Editing a nanobody against a CBS domain-containing protein

The target is a CBS domain-containing protein from Actinomycetes, possibly just one domain of it: MPLLSARRLARRATLVTPDTPLAEAVRRAHTDHAGALVVVDHDGAPRGLVSEKAVTQTPEHRRPWVTVGDLTRGLEPDLTLPADLRGEALIEALRRAPAPEYLLLEPDGRVYGVLTVSDVDRTFTGI

The starting nanobody, numbered sequentially rather than by an antibody scheme, is: EVQLVESGGGLVQAGGSLRLSCVASGIDLERYQIAWYRQPPGNERDWVATIWAGVTFYADSVKGRFTVSRDNAKNTLYLQMNSLEPEDTATYYCWDIINYIWGQGTLVTVSS

This is the structural model for those sequences.
């Protein structure tokens, strides 16, 4: 198995504000070819993630009336990882604070993307 | 409540060295991404260096001259600045991206 890389495994994310309707957020993610939604404040600070489960559990007819803020998991230190994590350091980070999804940040704090455990698990099928 | 306090700034001659400190309270630096930024007079804040998960990152402009380190027992982040140049003159801040909290800053002036 090649060395794991958070950057290579990451999904592109569409950045939305908390008051964005979920229907619009999903449409923008589709247009952007993004696999994740990241919620940011008005000044660009990351505030949280909208999980895949939360989106799929929201019926389509409800999505214009639900905001991404209503579905956001708030950020905790355990839900963020450096985008540059690779190999053993990445595995250790995932084991230390298990979660289904993590926000990946650049060293300067900009959002890089989202890492999902399911994507990491798929990579392990060849080990 | 999260608080970041920088210190160690001052006037130094070009070619000299200075060590800055950032003391954190209300968070455990081992778990958080805390970065050094600087704001030169009349300009925007620029990222300088980050230590996170035991890995260090540097802006190209400071690589080889600056070293970031952390003392978890003292909950303190350090920035060792060597071979200082006049363009390093700035107010230096530490920044907590998760809580969106800046320290008050410490001024570094590098004279020719």
């Amino acid at each position: 198995m090649p060395l794991l890389s958070a950057r290579r495994l990451a999904r592109r994310a569409t950045l939305v504000t908390p008051d964005t309707p979920l229907a619009e957020a999903v449409r923008r993610a589709h247009t952007d070819h993004a696999g994740a939604l990241v919620v940011v404040d008005h000044d660009g600070a990351p505030r949280g993630l909208v999980s895949e489960k939360a989106v799929t559990q929201t019926p389509e007819h409800r999505r214009p009336w639900v905001t991404v803020g209503d579905l956001t998991r708030g950020l905790e230190p355990d839900l963020t990882l450096p985008a540059d994590l690779r190999g053993e350091a990445l595995i250790e980070a995932l084991r230390r604070a298990p979660a289904p999804e993590y926000l990946l940040l650049e060293p300067d704090g900009r959002v890089y993307g989202v890492l999902t455990v399911s994507d990491v698990d798929r990579t392990f099928t060849g080990i | 409540e999260v608080q970041l306090v920088e210190s160690g700034g001052g006037l130094v001659q070009a070619g000299g060295s200075l060590r800055l400190s950032c003391v954190a309270s209300g968070i455990d630096l081992e778990r958080y991404q805390i970065a050094w930024y600087r704001q030169p007079p009349g300009n925007e804040r620029d990222w300088v260096a980050t230590i996170w998960a035991g890995v260090t990152f540097y802006a190209d402009s400071v690589k080889g001259r600056f070293t970031v380190s952390r003392d978890n027992a003292k909950n303190t982040l350090y920035l060792q600045m060597n071979s200082l140049e006049p363009e390093d003159t700035a107010t230096y801040y530490c920044w907590d991206i998760i809580n969106y909290i800046w320290g008050q800053g410490t001024l570094v002036t590098v004279s020719s």

Every structure and every effect on binding described here comes from computation, not from experiment.

The starting binder has no reliable pose on the target, so its contacts are unknown. Is R31T+Y32S+I98P, in its CDR1 and CDR3 loops, a help, a hindrance or neither? A predicted hindrance. The variant also lacks a clear pose, so contacts cannot explain the result. The starting design remains the parent, the best design so far, on which each trial builds.

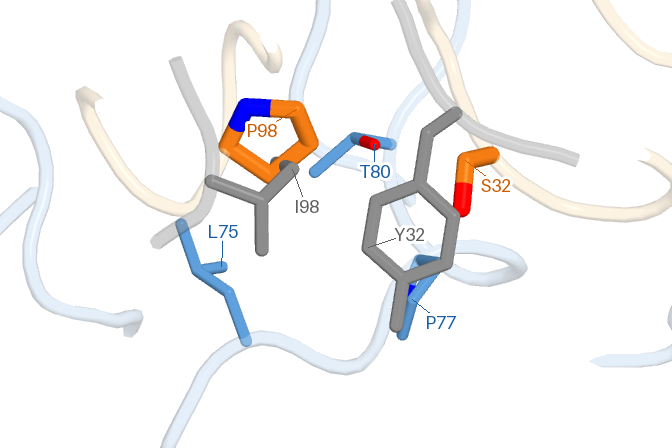
Binder edits I98P and Y32S are shown with target L75, P77 and T80, with old side chains in gray, new ones in orange and target residues in blue. The close-ups each come from a single predicted structure, whose polar contacts are dashed; the text goes by what most predictions agree on, which may be fewer bonds.

Does Y32F+I97F, which removes a hydroxyl from CDR1 and adds an aromatic ring to CDR3, help or hurt? It hurts predicted binding. With neither design reliably placed, the cause stays open.

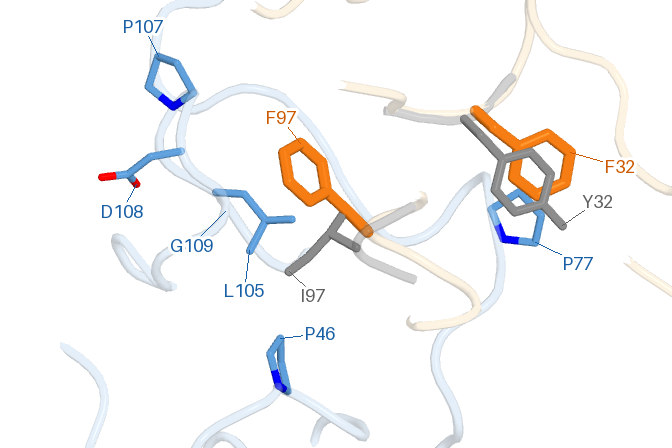
Binder edits I97F and Y32F are shown with target P46, P77, L105 and G109.

True or false: Y32I alone, trading the CDR1 ring for a branched aliphatic side chain, would outperform the parent? False, it is predicted to underperform. This suggests that tyrosine suits the position better, though there is still no dependable pose to show why.

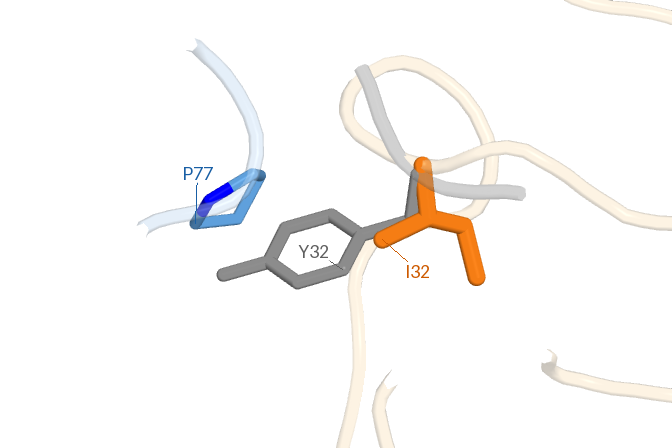
Binder edit Y32I is shown with target P77.

Does I98F+Y100E, which adds a ring at one CDR3 position and swaps a ring for a negative charge at another, strengthen binding? No, predicted binding gets weaker. Neither parent nor variant has a well-defined position on the target, so there are no contacts to account for the drop.

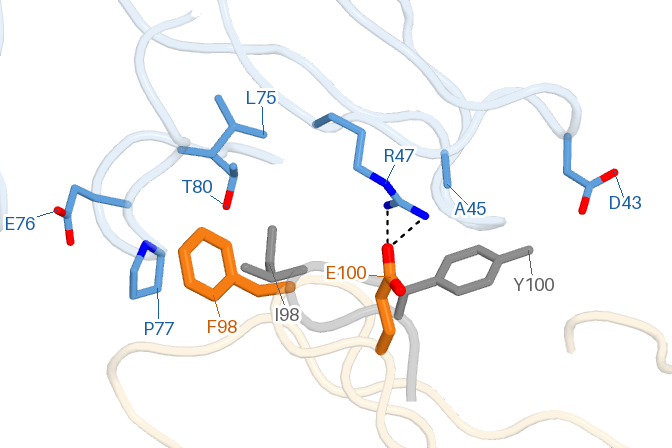
Binder edits I98F and Y100E are shown with target D43, A45, R47, P77 and T80.

A53D+I97M adds a negative charge to CDR2 and a flexible hydrophobic side chain to CDR3. What verdict describes its predicted effect on binding? Improvement, and a credible pose appears. Binder D53 forms a salt bridge with target R96, while binder M97 rests against target G109. Charge pairing may help, as may an unbranched chain fitting close to glycine, but the trial does not separate the two. This variant becomes the parent.

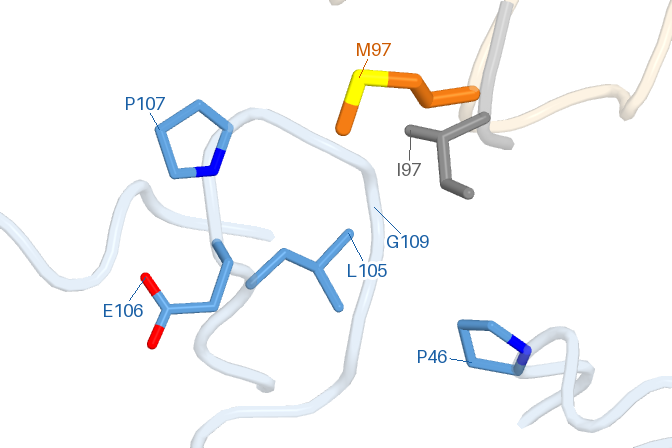
Binder edit I97M is shown with target P46, L105, P107 and G109.

In this parent, W52 in CDR2 lies against target T80, L81, P82 and L105. In CDR3, I98 touches target T80, and Y100 meets target A45 and P46. Is W52I+I98A+Y100I a help, a hindrance or neither? A predicted hindrance, and a large one. The pose becomes uncertain, plausibly because three smaller side chains cover too little of the target.

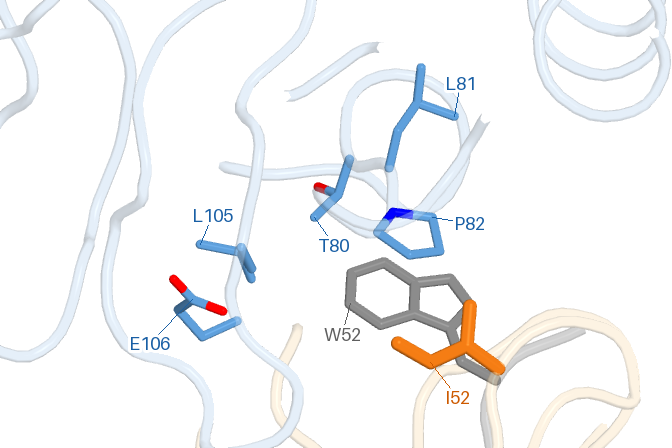
Binder edit W52I is overlaid on the parent's pose, with target T80, L81, P82 and L105.

In CDR1, D28 makes no lasting contact and Q33 only grazes target T80, while M97 in CDR3 sits against target G109. Does D28T+Q33G+M97P help or hurt? It hurts predicted binding and leaves no clear pose. Proline shortens the side chain and constrains the backbone, which may disturb CDR3, although the other edits could contribute.

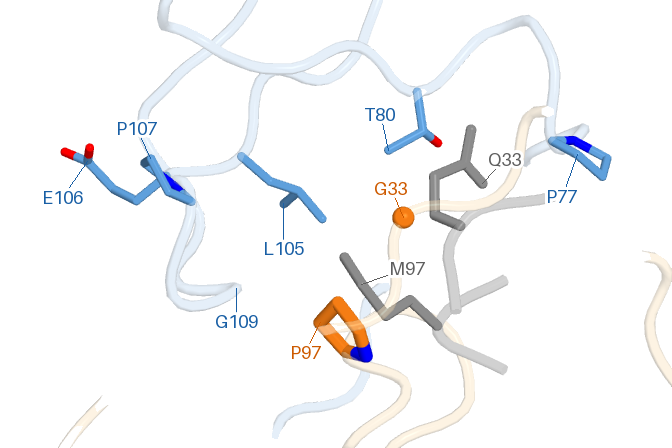
Binder edits M97P and Q33G are shown with target P77, T80, L105 and G109.

Binder R31 forms a salt bridge with target D78, binder W52 covers the strand patch around target L81, and F57 in CDR2 touches target D84 and P107. True or false: R31Y+W52V+F57S would outperform the parent? False, it is predicted to fall far short, and the binder can no longer be placed reliably. Losing a charge pair and two aromatic contacts together probably removes too much of the interface.

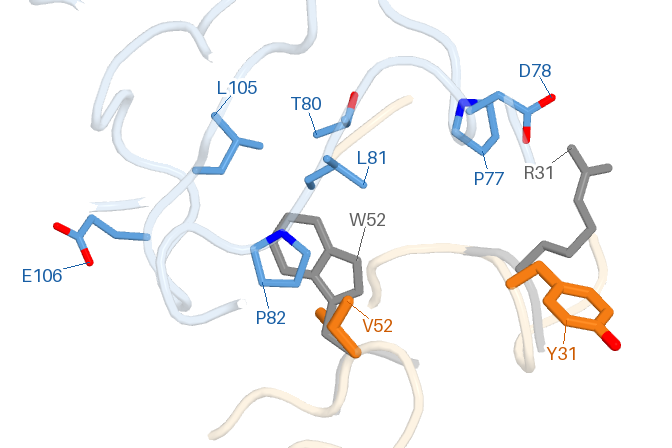
Binder edits W52V and R31Y are overlaid on the parent's pose, with target D78, T80, L81, P82 and L105.

R31G+F57L+Y100K changes the binder residues that meet target D78, target D84 and P107, and target A45 and P46, respectively. Does it strengthen binding? No, predicted binding is much weaker, with no settled pose. Leucine and lysine may be poor substitutes for flat rings lying against prolines, and glycine cannot form a salt bridge, but no single edit can be blamed.

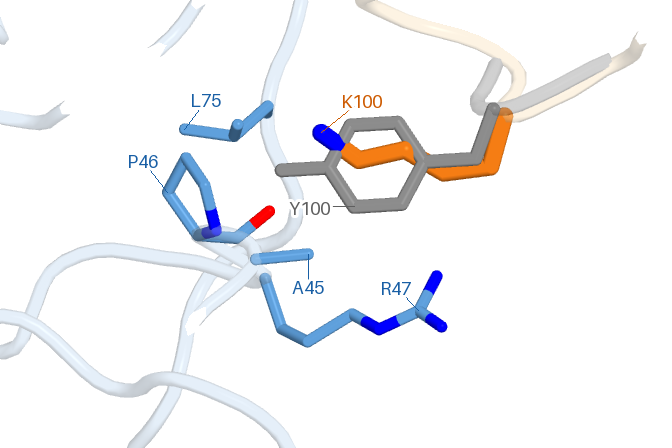
Binder edit Y100K is overlaid on the parent's pose, with target A45, P46, R47 and L75.

Binder Y32 leans on target P77. In CDR2, T50 touches target P107 and hydrogen-bonds to its backbone, and W52 covers the strand patch. What is expected of Y32D+T50Y+W52D? Decline, by a wide margin, and the pose is unresolved. Two carboxylates would face largely nonpolar surfaces in an acidic neighborhood, and tyrosine may be too bulky for the space that threonine fills.

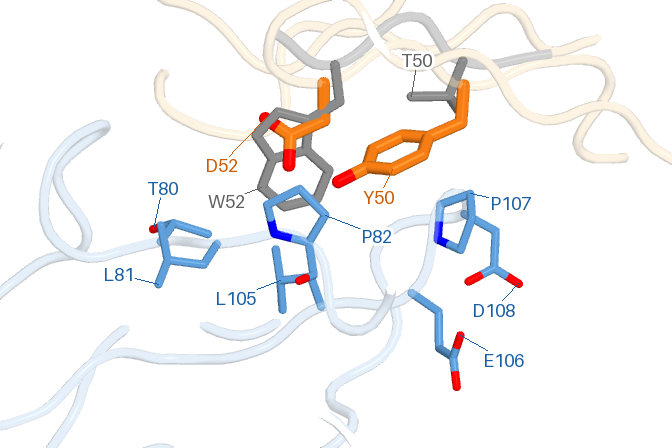
Binder edits W52D and T50Y are overlaid on the parent's pose, with target T80, L81, P82, L105 and P107.

Binder Y32 contacts target P77, and W95 in CDR3 contacts target G109. What is the verdict on Y32L+W95K: help, hindrance or neither? A major hindrance to predicted binding. No trustworthy pose remains. Both edits remove rings that may supply close packing, and lysine could also place a charge where it has no partner.

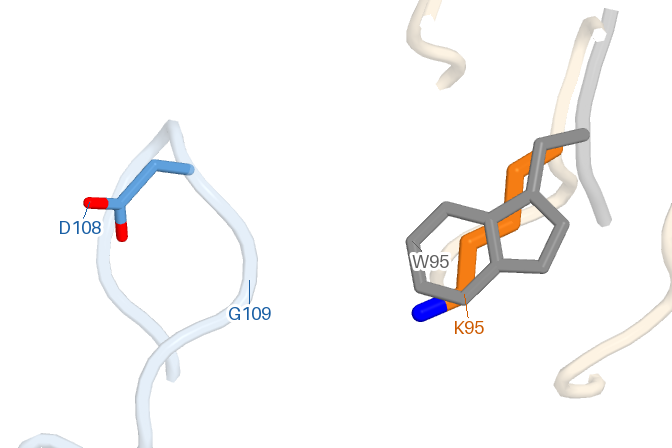
Binder edit W95K is shown with target D108 and G109.

Binder F57 lies against target D84 and P107. Does F57Y help or hurt? It helps predicted binding. Binder Y57 keeps the contact with target P107, though not the one with D84. The hydroxyl may suit this partly polar spot while the ring preserves the packing, but no new contact explains the gain. F57Y joins A53D and I97M in the parent.

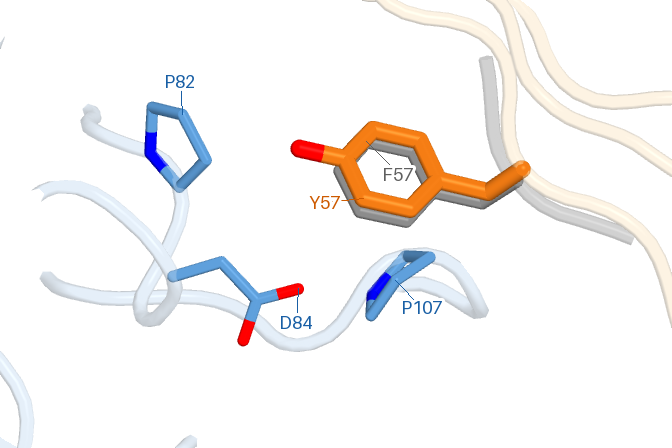
Binder edit F57Y is shown with target P82, D84 and P107.

Binder D53 now has no consistent partner, binder Y57 touches target P107, and binder Y100 touches target A45 and P46. True or false: D53E+Y57L+Y100F would outperform the parent? False, it is predicted to do far worse, and its pose is in doubt. Losing the ring at binder position 57 is a plausible cause, though the two conservative edits cannot be cleared.

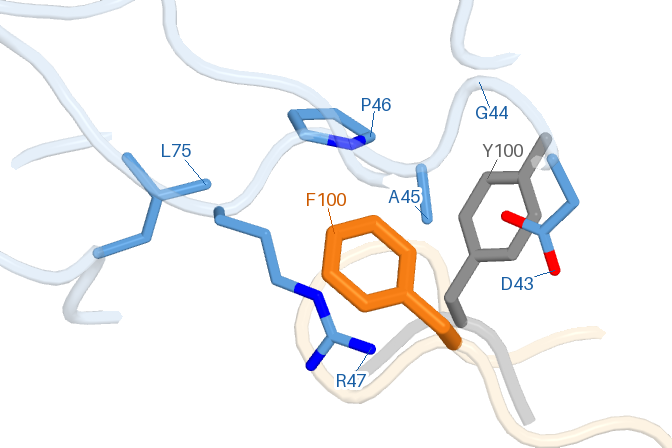
Binder edit Y100F is overlaid on the parent's pose, with target D43, G44, A45 and P46.

Binder R31 still pairs with target D78. Does R31K strengthen binding? No, predicted binding stays about the same. Binder K31 loses the salt bridge and only brushes target P77. That bridge seems to contribute little, as is common for charge pairs exposed to water. The parent keeps R31.

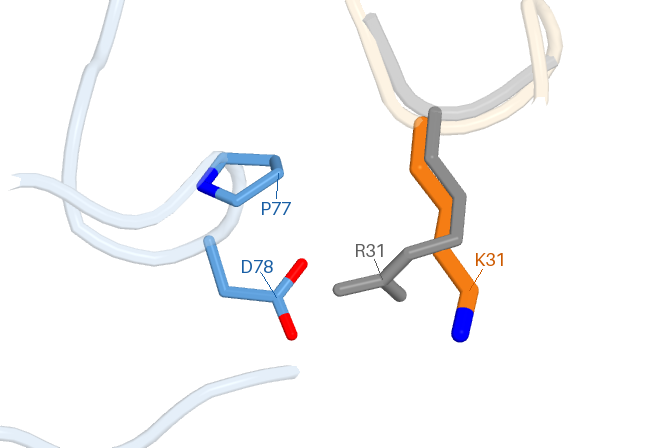
Binder edit R31K is shown with target P77 and D78.

Binder W52 spans target T80, L81, P82 and L105, and binder Y57 rests on target P107. Which word sums up the prediction for W52Y+Y57K? Decline. Binder Y52 touches target P82 and L85 and hydrogen-bonds to target R96. Binder K57 meets target P107 and forms a salt bridge with target D84, while binder Q33 gains contact with target P82. The new polar bonds apparently fail to repay the packing lost at target T80, L81 and L105.

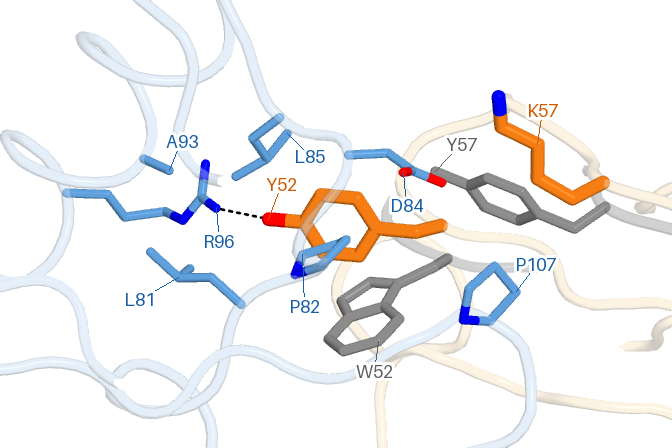
Binder edits W52Y and Y57K are shown with target P82, D84, L85, R96 and P107.

With binder R31 paired to target D78 and binder W95 against target G109, is R31Y+W95Q a help, a hindrance or neither? A predicted hindrance. Binder Y31 only skims target P77, and binder Q95 finds no stable contact. Binder M97 gains target D108, but binder T50 loses its packing against target P107. Since R31K gives up the salt bridge at little cost, the missing tryptophan is the likelier cause, though tyrosine at 31 is not tested alone.

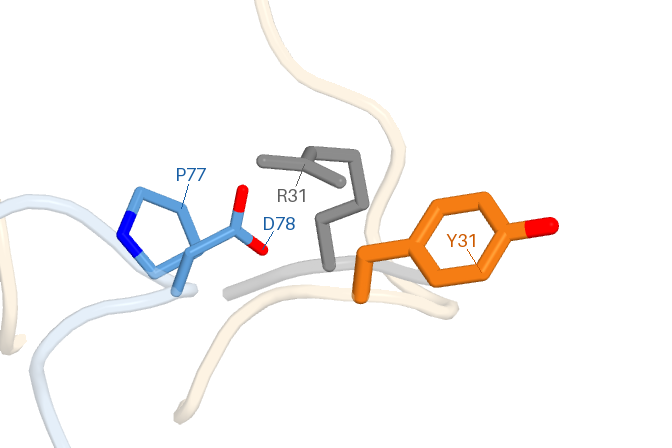
Binder edit R31Y is shown with target P77 and D78.

Q33 in CDR1, V55 in CDR2 and N99 in CDR3 make no sustained contact with the target. Does Q33G+V55T+N99R help or hurt? It greatly helps predicted binding, and all three edits enter the parent. Binder R99 now lies against target P77, while G33 and T55 in the binder still lack partners. Binder Y57 packs against target D84 and hydrogen-bonds to it, and binder R31 moves against target R96 despite their like charges. The added CDR3 contact or a resettling of the loops may explain the gain, but the credit belongs to the set.

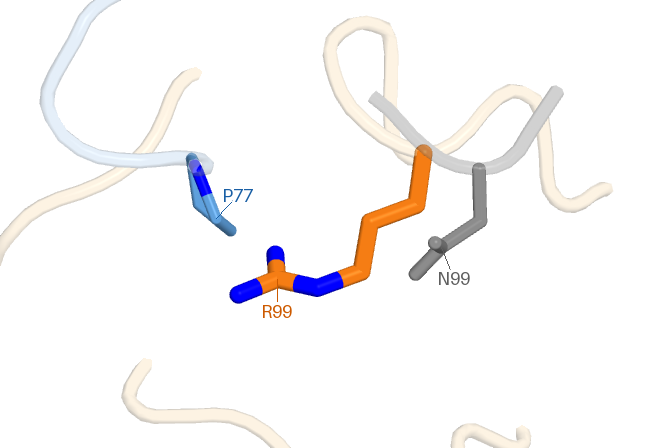
Binder edit N99R is shown with target P77.

Binder W52 still covers target T80, L81, P82 and L105. True or false: W52N would outperform the parent? False, its predicted binding drops steeply. The binder adopts a different pose, in which its N52 touches and hydrogen-bonds to target D84. A small polar side chain presumably cannot cover the strand patch, and this single edit is the clearest sign that the tryptophan anchors the interface.

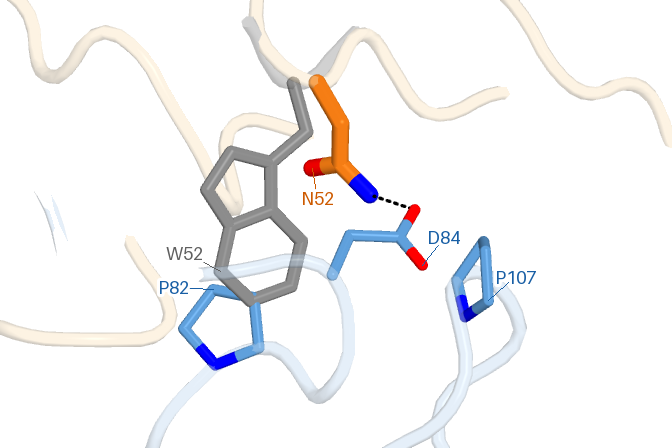
Binder edit W52N is shown with target P82, D84 and P107, with the parent overlaid on the variant's pose.

The best design overall carries Q33G+A53D+V55T+F57Y+I97M+N99R. It has a confidently modelled interface and is predicted to bind far better than the start. Its sequence is: EVQLVESGGGLVQAGGSLRLSCVASGIDLERYGIAWYRQPPGNERDWVATIWDGTTYYADSVKGRFTVSRDNAKNTLYLQMNSLEPEDTATYYCWDMIRYIWGQGTLVTVSS

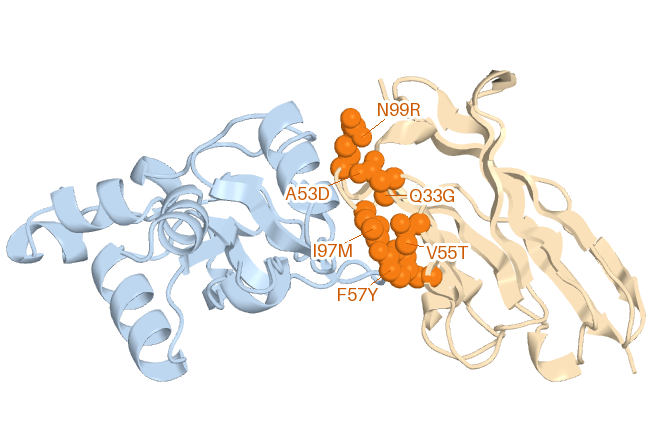
The whole final complex is shown with the target in pale blue, the binder in pale orange and the side chains that differ from the start as orange spheres.

Against this target, the predictions favor broad aromatic and hydrophobic contact with a proline-rich surface of strands and loops. The best-supported requirement is tryptophan at binder position 52, over target T80, L81, P82 and L105. Tyrosine is preferred to phenylalanine at binder position 57, beside target D84 and P107. Other binder rings appear worth keeping, mostly on the evidence of combined edits: Y32 at target P77 and D78, W95 at target G109, and Y100 at target G44, A45 and P46.

In CDR3, the favored design sets flexible M97 against target L105 and G109, hydrophobic I98 against target P77 and T80, and long R99 against target P77. M97 arrives together with binder D53, and R99 with binder G33 and T55, so these are best kept as groups. The binder's small T50 and framework Y37 hydrogen-bond to the target backbone at P107 and D108, respectively, and framework W47 lies against both, although neither framework residue is tested.

The predictions disfavor shrinking the binder's contacting rings or replacing them with charged or small polar side chains, even when a new salt bridge or hydrogen bond results. They favor keeping that aromatic core and seeking gains at the positions around it.